# Reshaping a nanobody against a Dyadobacter Dabb family protein

The starting design is a 126-residue nanobody that cannot be placed reliably on its target, a Dabb family protein from Dyadobacter. All structures and binding outcomes here are computed predictions, and none comes from an experiment.

Target sequence: MFVHNVFFWLKEKDNEAAQQALLAGIKSLEAIESIESVYIGTPASTRRPVIDATYSFAEILVFADEAGHDVYQVHPLHKKFVEECAHLWEKVVIYDVEA

Starting design: QVQLQESGGGLVQPGGSLRLSCAASGFTFSDHAMYWVRQAPEKGLEWVSTISVRFGFIYYKDSVKGRFTVSRDNAKNTLYLQMNSLKPEDAAQYYCAKLRLDGPDYYNLTENNIYRGQGTQVTVSS

In silico complex, binder last:
Amino acid sequence: MFVHNVFFWLKEKDNEAAQQALLAGIKSLEAIESIESVYIGTPASTRRPVIDATYSFAEILVFADEAGHDVYQVHPLHKKFVEECAHLWEKVVIYDVEA
Amino acid sequence: QVQLQESGGGLVQPGGSLRLSCAASGFTFSDHAMYWVRQAPEKGLEWVSTISVRFGFIYYKDSVKGRFTVSRDNAKNTLYLQMNSLKPEDAAQYYCAKLRLDGPDYYNLTENNIYRGQGTQVTVSS
């Protein structure tokens, strides 16, 4: 199992149009057939020193294996998402997990 | 080959206006988001505006909202930036840009991840 965890920091975190554009872009990735599960969200209300709640959106994608993730990375829909949305964020952090 | 050519820059006084144009060729212009970016001396590349295709939205950096208007004419393969109420901080080399989708690190809008032209200089002085 390969879990691709992506965290986005918006340049303008209070800009509702930017929030909706990024969310719509992330949801469009759900059509990529190699993805087994999709979870999209924002920081939960939990606050402790060890919790990083500074990101704007999280995208968690579950694949059967690394090959499925590699197909996603080169997929036309993923490339279109980056083209349309990359101007929206200032930072992206990725944690890839193999189980 | 992607080719972009900017024009329409010049010298204006504070409060003045300029209209930039960008001629595009070598790709299907109407299928791609287009960007205006700028670079002042000794500063990094700064994003100014995006005109999206997929979502039909136009985005601006906060400091230019209400003063700048991006538009495109898909029949003429041309991108425009109307700049009104120009301020000294707007002075820069302006580029139209298209994101490179064939590079290894296309997640970031940087000078290494875009196609752009030679740029057009905007100078704001009294």

Numbering is sequential along each chain and follows no antibody scheme. Residues belong to the nanobody unless assigned to the target, and CDR1 to CDR3 are its binding loops.

## Isoleucine in place of Arg54, glycine in place of Asn108

Neither Arg54 in CDR2 nor Asn108 in CDR3 has assignable contacts. The model says these mutations strengthen the interface, and the candidate becomes the current lead.

Ile54 rests against target Lys80 and Glu84, hydrogen-bonding to the latter through its backbone, while Gly108 grazes target Ala86 and Trp89. Removing a positive charge near the lysine may help, though neither mutation is isolated.

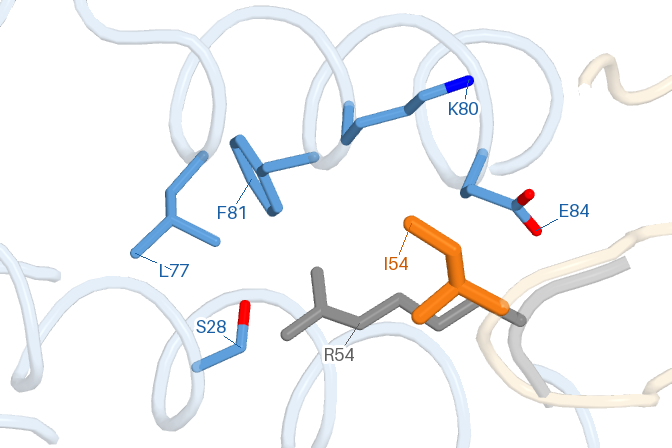
Isoleucine (orange) in place of Arg54 (gray), with target residues including Lys80 and Glu84 (blue). The close-ups each come from a single predicted structure, whose polar contacts are dashed; the description keeps to bonds found in a majority of the models.

## Leucine in place of Phe55, alanine in place of Tyr59, phenylalanine in place of Leu101

In CDR2, Phe55 touches target Gly25, Ser28 and Glu84, and Tyr59 touches target Ala17, Ala21, His87 and Leu88. Leu101 in CDR3 meets target Lys79, Val82 and Glu83. Predicted affinity turns out about unchanged, and the lead stays.

All three replacements reach fewer residues, but Ala33 gains target Glu83 and Phe57 gains target His87, perhaps compensating.

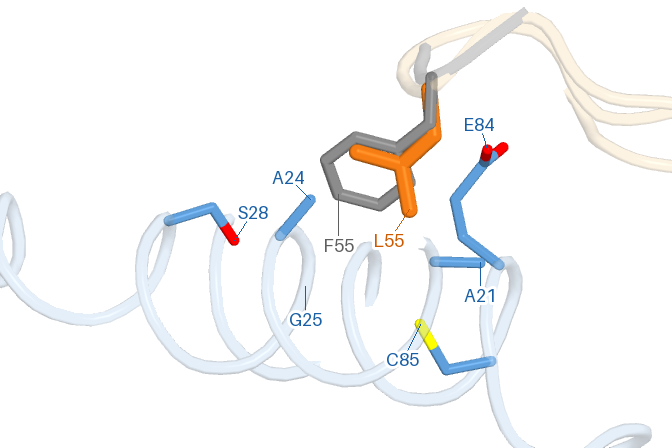
Leucine in place of Phe55, with target Gly25, Ser28 and Glu84.

## Serine in place of Thr50, asparagine in place of Ser52

These CDR2 residues hydrogen-bond to target His87 and Glu84, respectively. The mutations leave the modelled binder about as sticky as before and are not kept.

Ser50 preserves its bond, suggesting that threonine's methyl group is dispensable. Asn52 instead packs against target Glu84, while Ile54 stops doing so.

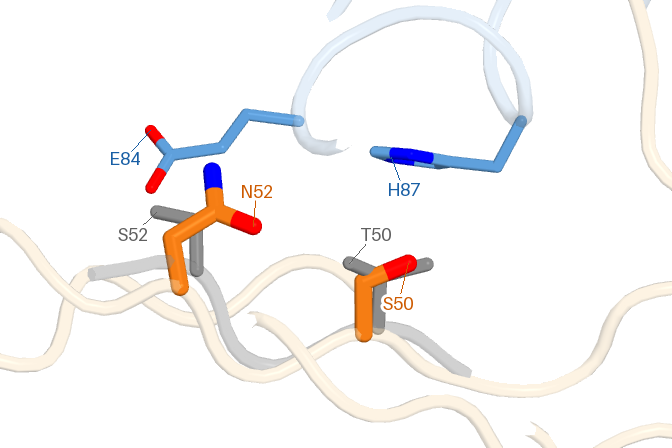
Serine in place of Thr50 and asparagine in place of Ser52, with target Glu84 and His87.

## Methionine in place of Leu99, asparagine in place of Gly108

In CDR3, Leu99 lies against target Val82 and Glu83, while Gly108 skims the surface. One would expect this candidate to bind about as tightly as the current lead, which stands.

Met99 reaches target Glu83 and Ala86, and Asn108 brushes target Trp89. New hydrogen bonds from Tyr106 and Tyr107 bring no evident net benefit.

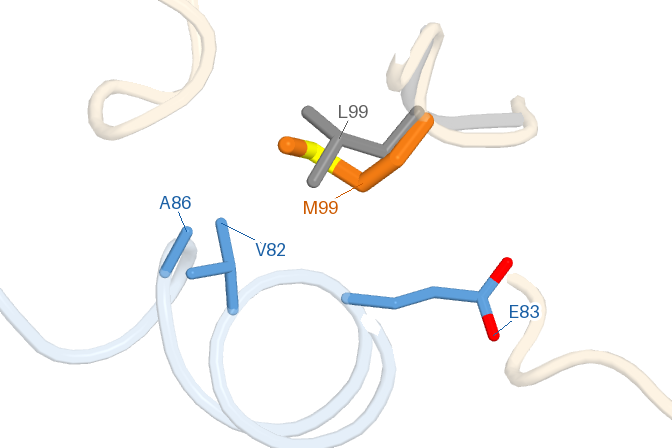
Methionine in place of Leu99, with target Val82, Glu83 and Ala86.

## Tyrosine in place of His32, asparagine in place of Leu101

His32 in CDR1 hydrogen-bonds to target Glu83, which Leu101 also touches. The computed verdict is a loss, so both mutations are dropped.

No reliable pose emerges. Disturbing the hydrogen bond or making a nonpolar contact polar could be responsible.

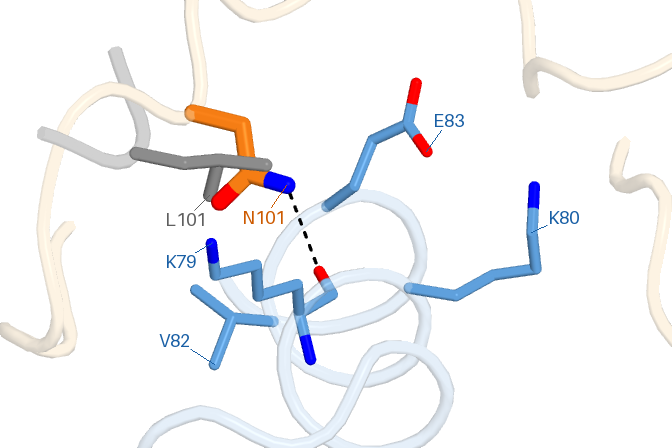
Asparagine in place of Leu101, with target Lys79, Val82 and Glu83.

## Histidine in place of Val53, arginine in place of Ile54

Both CDR2 residues make backbone hydrogen bonds to target Glu84. Prediction places this candidate far below the current lead.

Its placement is uncertain. Histidine may crowd the loop, or arginine may repel target Lys80.

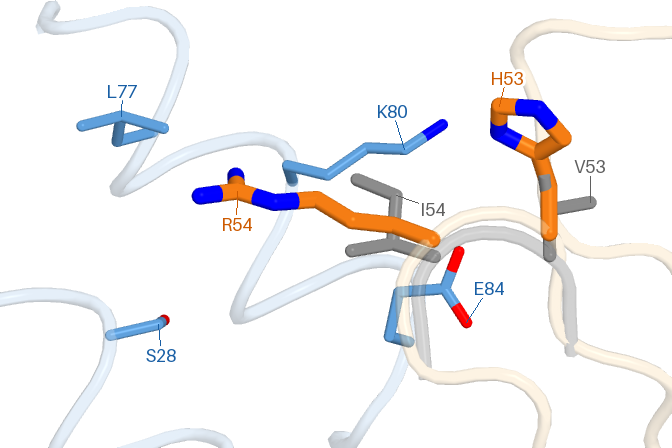
Histidine in place of Val53 and arginine in place of Ile54, with target Lys80 and Glu84.

## Phenylalanine in place of Tyr35, methionine in place of Leu99, valine in place of Pro104

Tyr35 in CDR1 touches target His87 and hydrogen-bonds to the backbone of target Glu83. Leu99 meets target Val82 and Glu83, while Pro104 in CDR3 has no steady partner. The model says the interface strengthens greatly, and all three mutations are carried forward.

Phe35 retains target His87, Met99 retains target Glu83, and Val104 remains unengaged. Trp47, Phe57 and Tyr60 gain contacts with target Glu12, Ala24 and Asn15, respectively, while Tyr59 and Asp62 shed contacts. The binder may settle differently, but no single mutation can be credited.

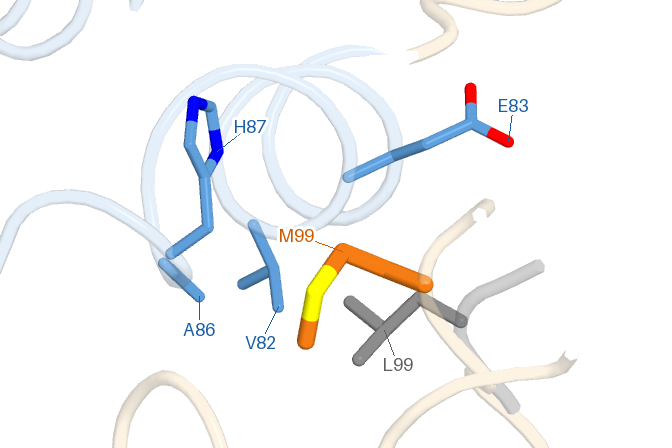
Methionine in place of Leu99, with target Val82, Glu83 and His87.

## Leucine in place of Met99, phenylalanine in place of Gly108

Met99 touches target Glu83, and Gly108 grazes target Ala86 and Trp89. Predicted affinity turns out much lower, so the lead stays.

Leu99 regains target Val82 as Leu101 loses it, and Phe108 reaches target Lys91. These contacts do not readily explain the drop.

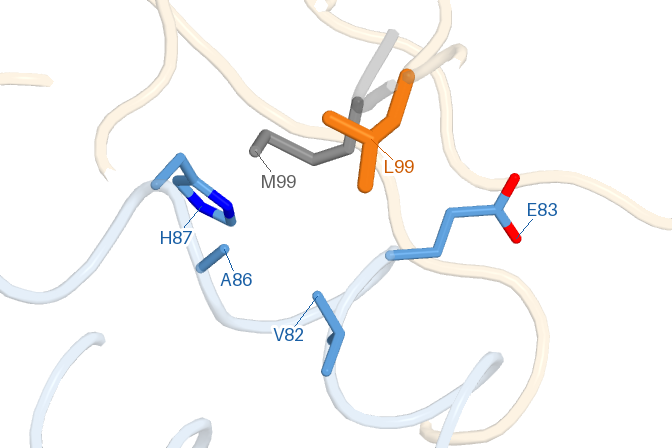
Leucine in place of Met99, with target Val82 and Glu83.

## Arginine in place of Tyr107

Tyr107 in CDR3 only brushes target Trp89. The mutation makes the modelled binder scarcely more or less sticky and is set aside.

Arg107 skims target Trp89 and Glu90, probably too lightly for its charge to matter.

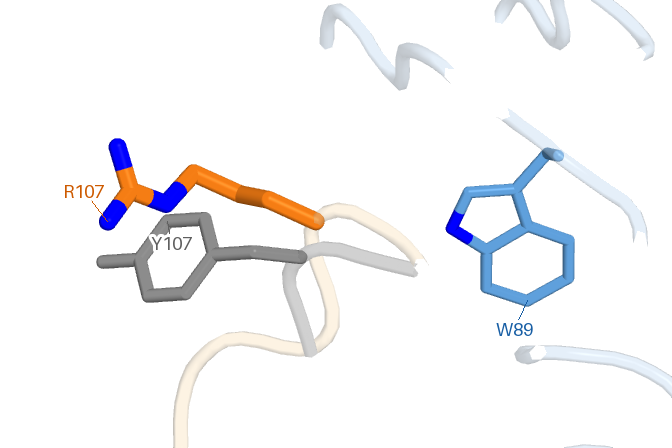
Arginine in place of Tyr107, with target Trp89.

## Asparagine in place of His32, valine in place of Met99, methionine in place of Leu101

All three outgoing residues touch target Glu83. One would expect this candidate to bind far more weakly than the current lead.

Val99 and Met101 keep their predecessors' partners, but Asn32 loses the hydrogen bond. That is a plausible cause, although valine's shorter, branched shape may contribute.

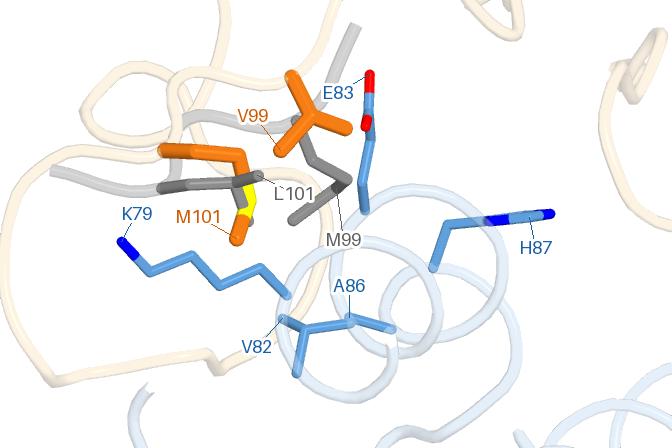
Valine in place of Met99 and methionine in place of Leu101, with target Lys79, Val82 and Glu83.

## Histidine in place of Phe35, asparagine in place of Phe55

Phe35 lies against target His87, and Phe55 against target Ala24 and Ser28. The computed verdict is a large loss, and neither mutation is kept.

The binder has no dependable placement, perhaps because polar side chains substitute poorly for this hydrophobic packing.

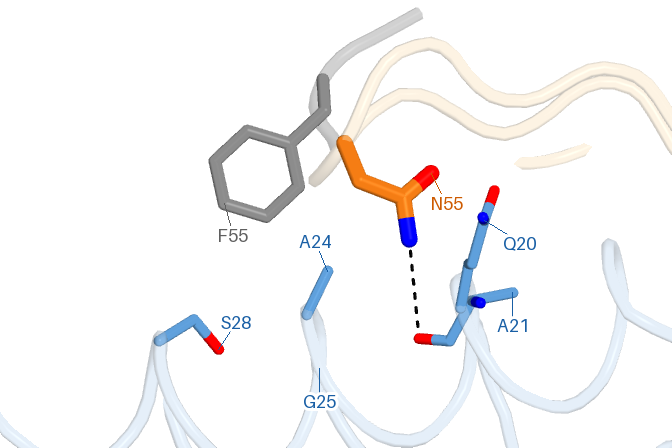
Asparagine in place of Phe55, with target Ala24, Gly25 and Ser28.

## Arginine in place of Ile54, phenylalanine in place of Gly108

Ile54 rests on target Lys80 and Glu84, while Gly108 makes only glancing contact. Prediction puts this candidate far below the current lead.

Arg54 keeps the backbone bond to target Glu84 but loses the packing there, and sits against target Lys80, a potentially repulsive pairing. Phe108 spreads over target Trp89 through Val92 without rescuing the candidate.

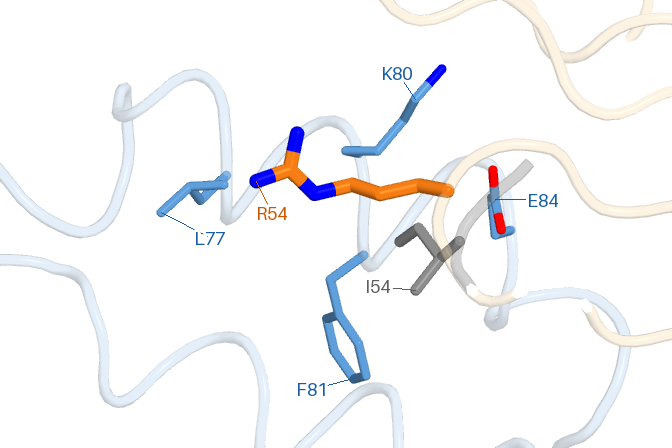
Arginine in place of Ile54, with target Lys80 and Glu84.

## Lysine in place of Met99, phenylalanine in place of Tyr106

These CDR3 residues touch target Glu83 and Val82, respectively. The model says the interface weakens sharply, so the lead stands.

Both contacts persist, but Lys98 loses its salt bridge to target Glu83. An adjacent positive charge may disturb that pairing, though the missing tyrosine hydroxyl could also matter.

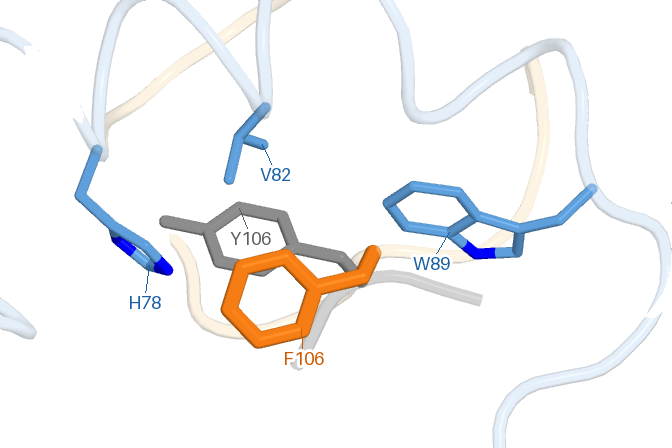
Phenylalanine in place of Tyr106, with target His78, Val82 and Trp89.

## Phenylalanine in place of Gly108

Gly108 still just grazes target Ala86 and Trp89. Predicted affinity turns out higher, and this candidate becomes the current lead.

Phe108 has no steady partner, so its effect seems indirect. Phe55 gains target Phe81 and Cys85 and a backbone bond to target Glu84, although His32, Trp47 and Phe57 lose some packing. The earlier losses involving Phe108 now point to its companions, Leu99 and Arg54, at least in those combinations.

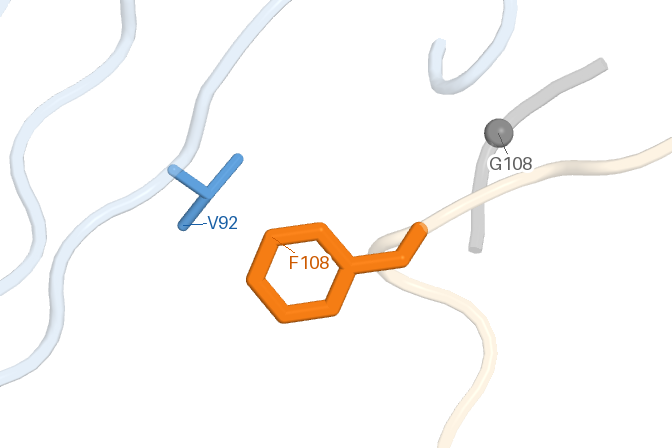
Phenylalanine in place of Gly108, with target Val92 and the old binder laid onto the new pose.

## Proline in place of Phe55

Phe55 now spans target Gly25, Ser28, Phe81, Glu84 and Cys85. Proline renders the modelled binder far less sticky and is discarded.

No trustworthy pose remains. Proline removes both the aromatic ring and the backbone NH, and may distort CDR2.

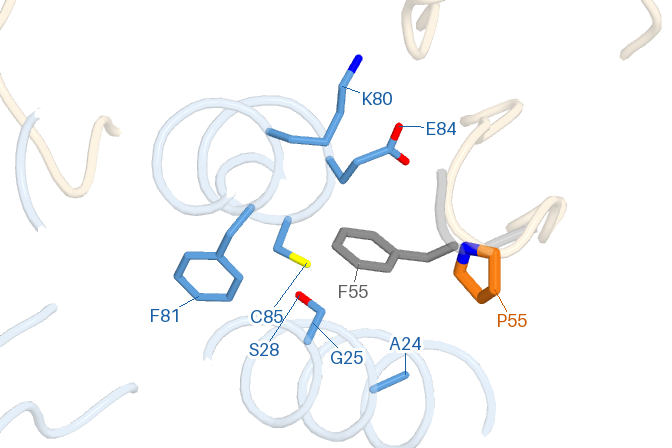
Proline in place of Phe55, with target Ser28, Phe81 and Glu84.

## Arginine in place of Ile54, isoleucine in place of Met99, tyrosine in place of Val104

Ile54 meets target Lys80 and Glu84, Met99 meets target Glu83, and Val104 lacks a steady partner. One would expect much weaker binding, so the lead stays.

Contacts cannot be assigned. Arg54 is again a suspect, though its effect is not isolated here.

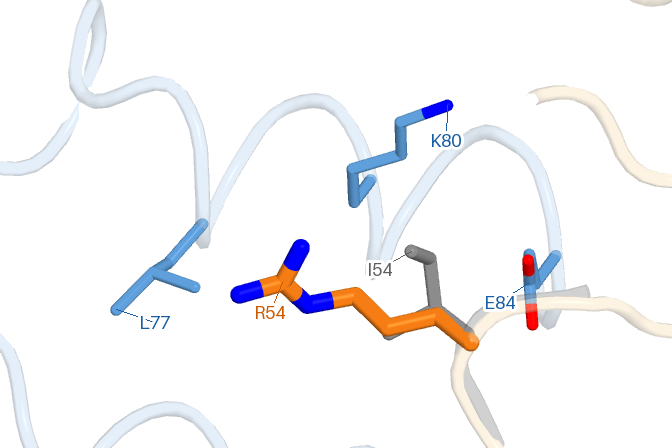
Arginine in place of Ile54, with target Leu77, Lys80 and Glu84.

## Methionine in place of Phe108

Phe108 makes no lasting target contact. The computed verdict is roughly neutral, and phenylalanine stays.

Met108 merely brushes target Glu90, suggesting that this position does not need an aromatic ring.

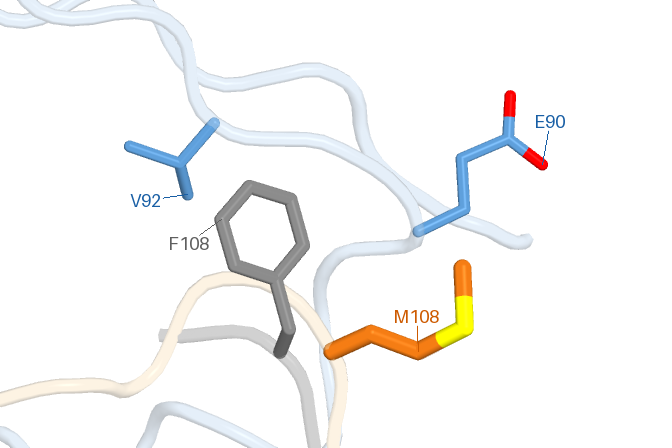
Methionine in place of Phe108, with target Glu90 and Val92.

## The resulting design

The best design carries Phe35, Ile54, Met99, Val104 and Phe108. It has a confidently modelled interface and is predicted to bind far better than the start.

Final sequence: QVQLQESGGGLVQPGGSLRLSCAASGFTFSDHAMFWVRQAPEKGLEWVSTISVIFGFIYYKDSVKGRFTVSRDNAKNTLYLQMNSLKPEDAAQYYCAKMRLDGVDYYFLTENNIYRGQGTQVTVSS

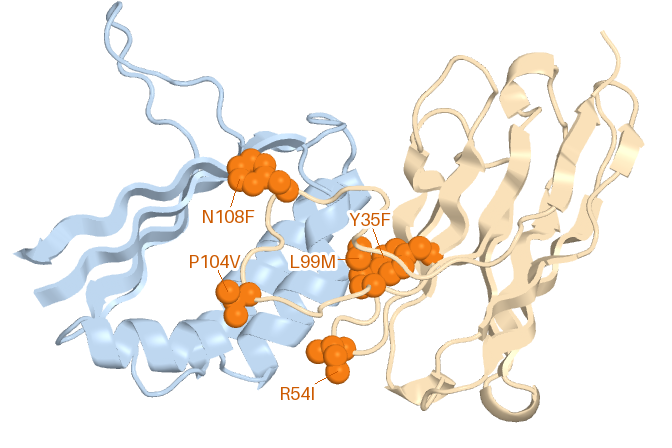
The final complex, with the target pale blue, the binder pale orange and side chains that differ from the start as orange spheres.

The predictions favor a binder that surrounds the target's helical stretch from Lys80 to His87 with hydrogen bonds and nonpolar packing. His32 bonds to target Glu83, Thr50 to target His87, and Ser52 and the backbone of residues 53 to 55 to target Glu84. Aromatic side chains at binder positions 35, 47, 57 and 59 enclose target His87, while framework residues 60 to 62 engage target Glu12 and Asn15.

On the binder, they also favor isoleucine at 54, methionine at 99, large hydrophobic residues at 55 and 101, and phenylalanine or methionine at 108. They argue against proline at 55 and arginine at 54. More tentatively, because the mutations come in groups, they discourage replacing His32 or putting histidine at 35, lysine at 99, or asparagine at 55 or 101.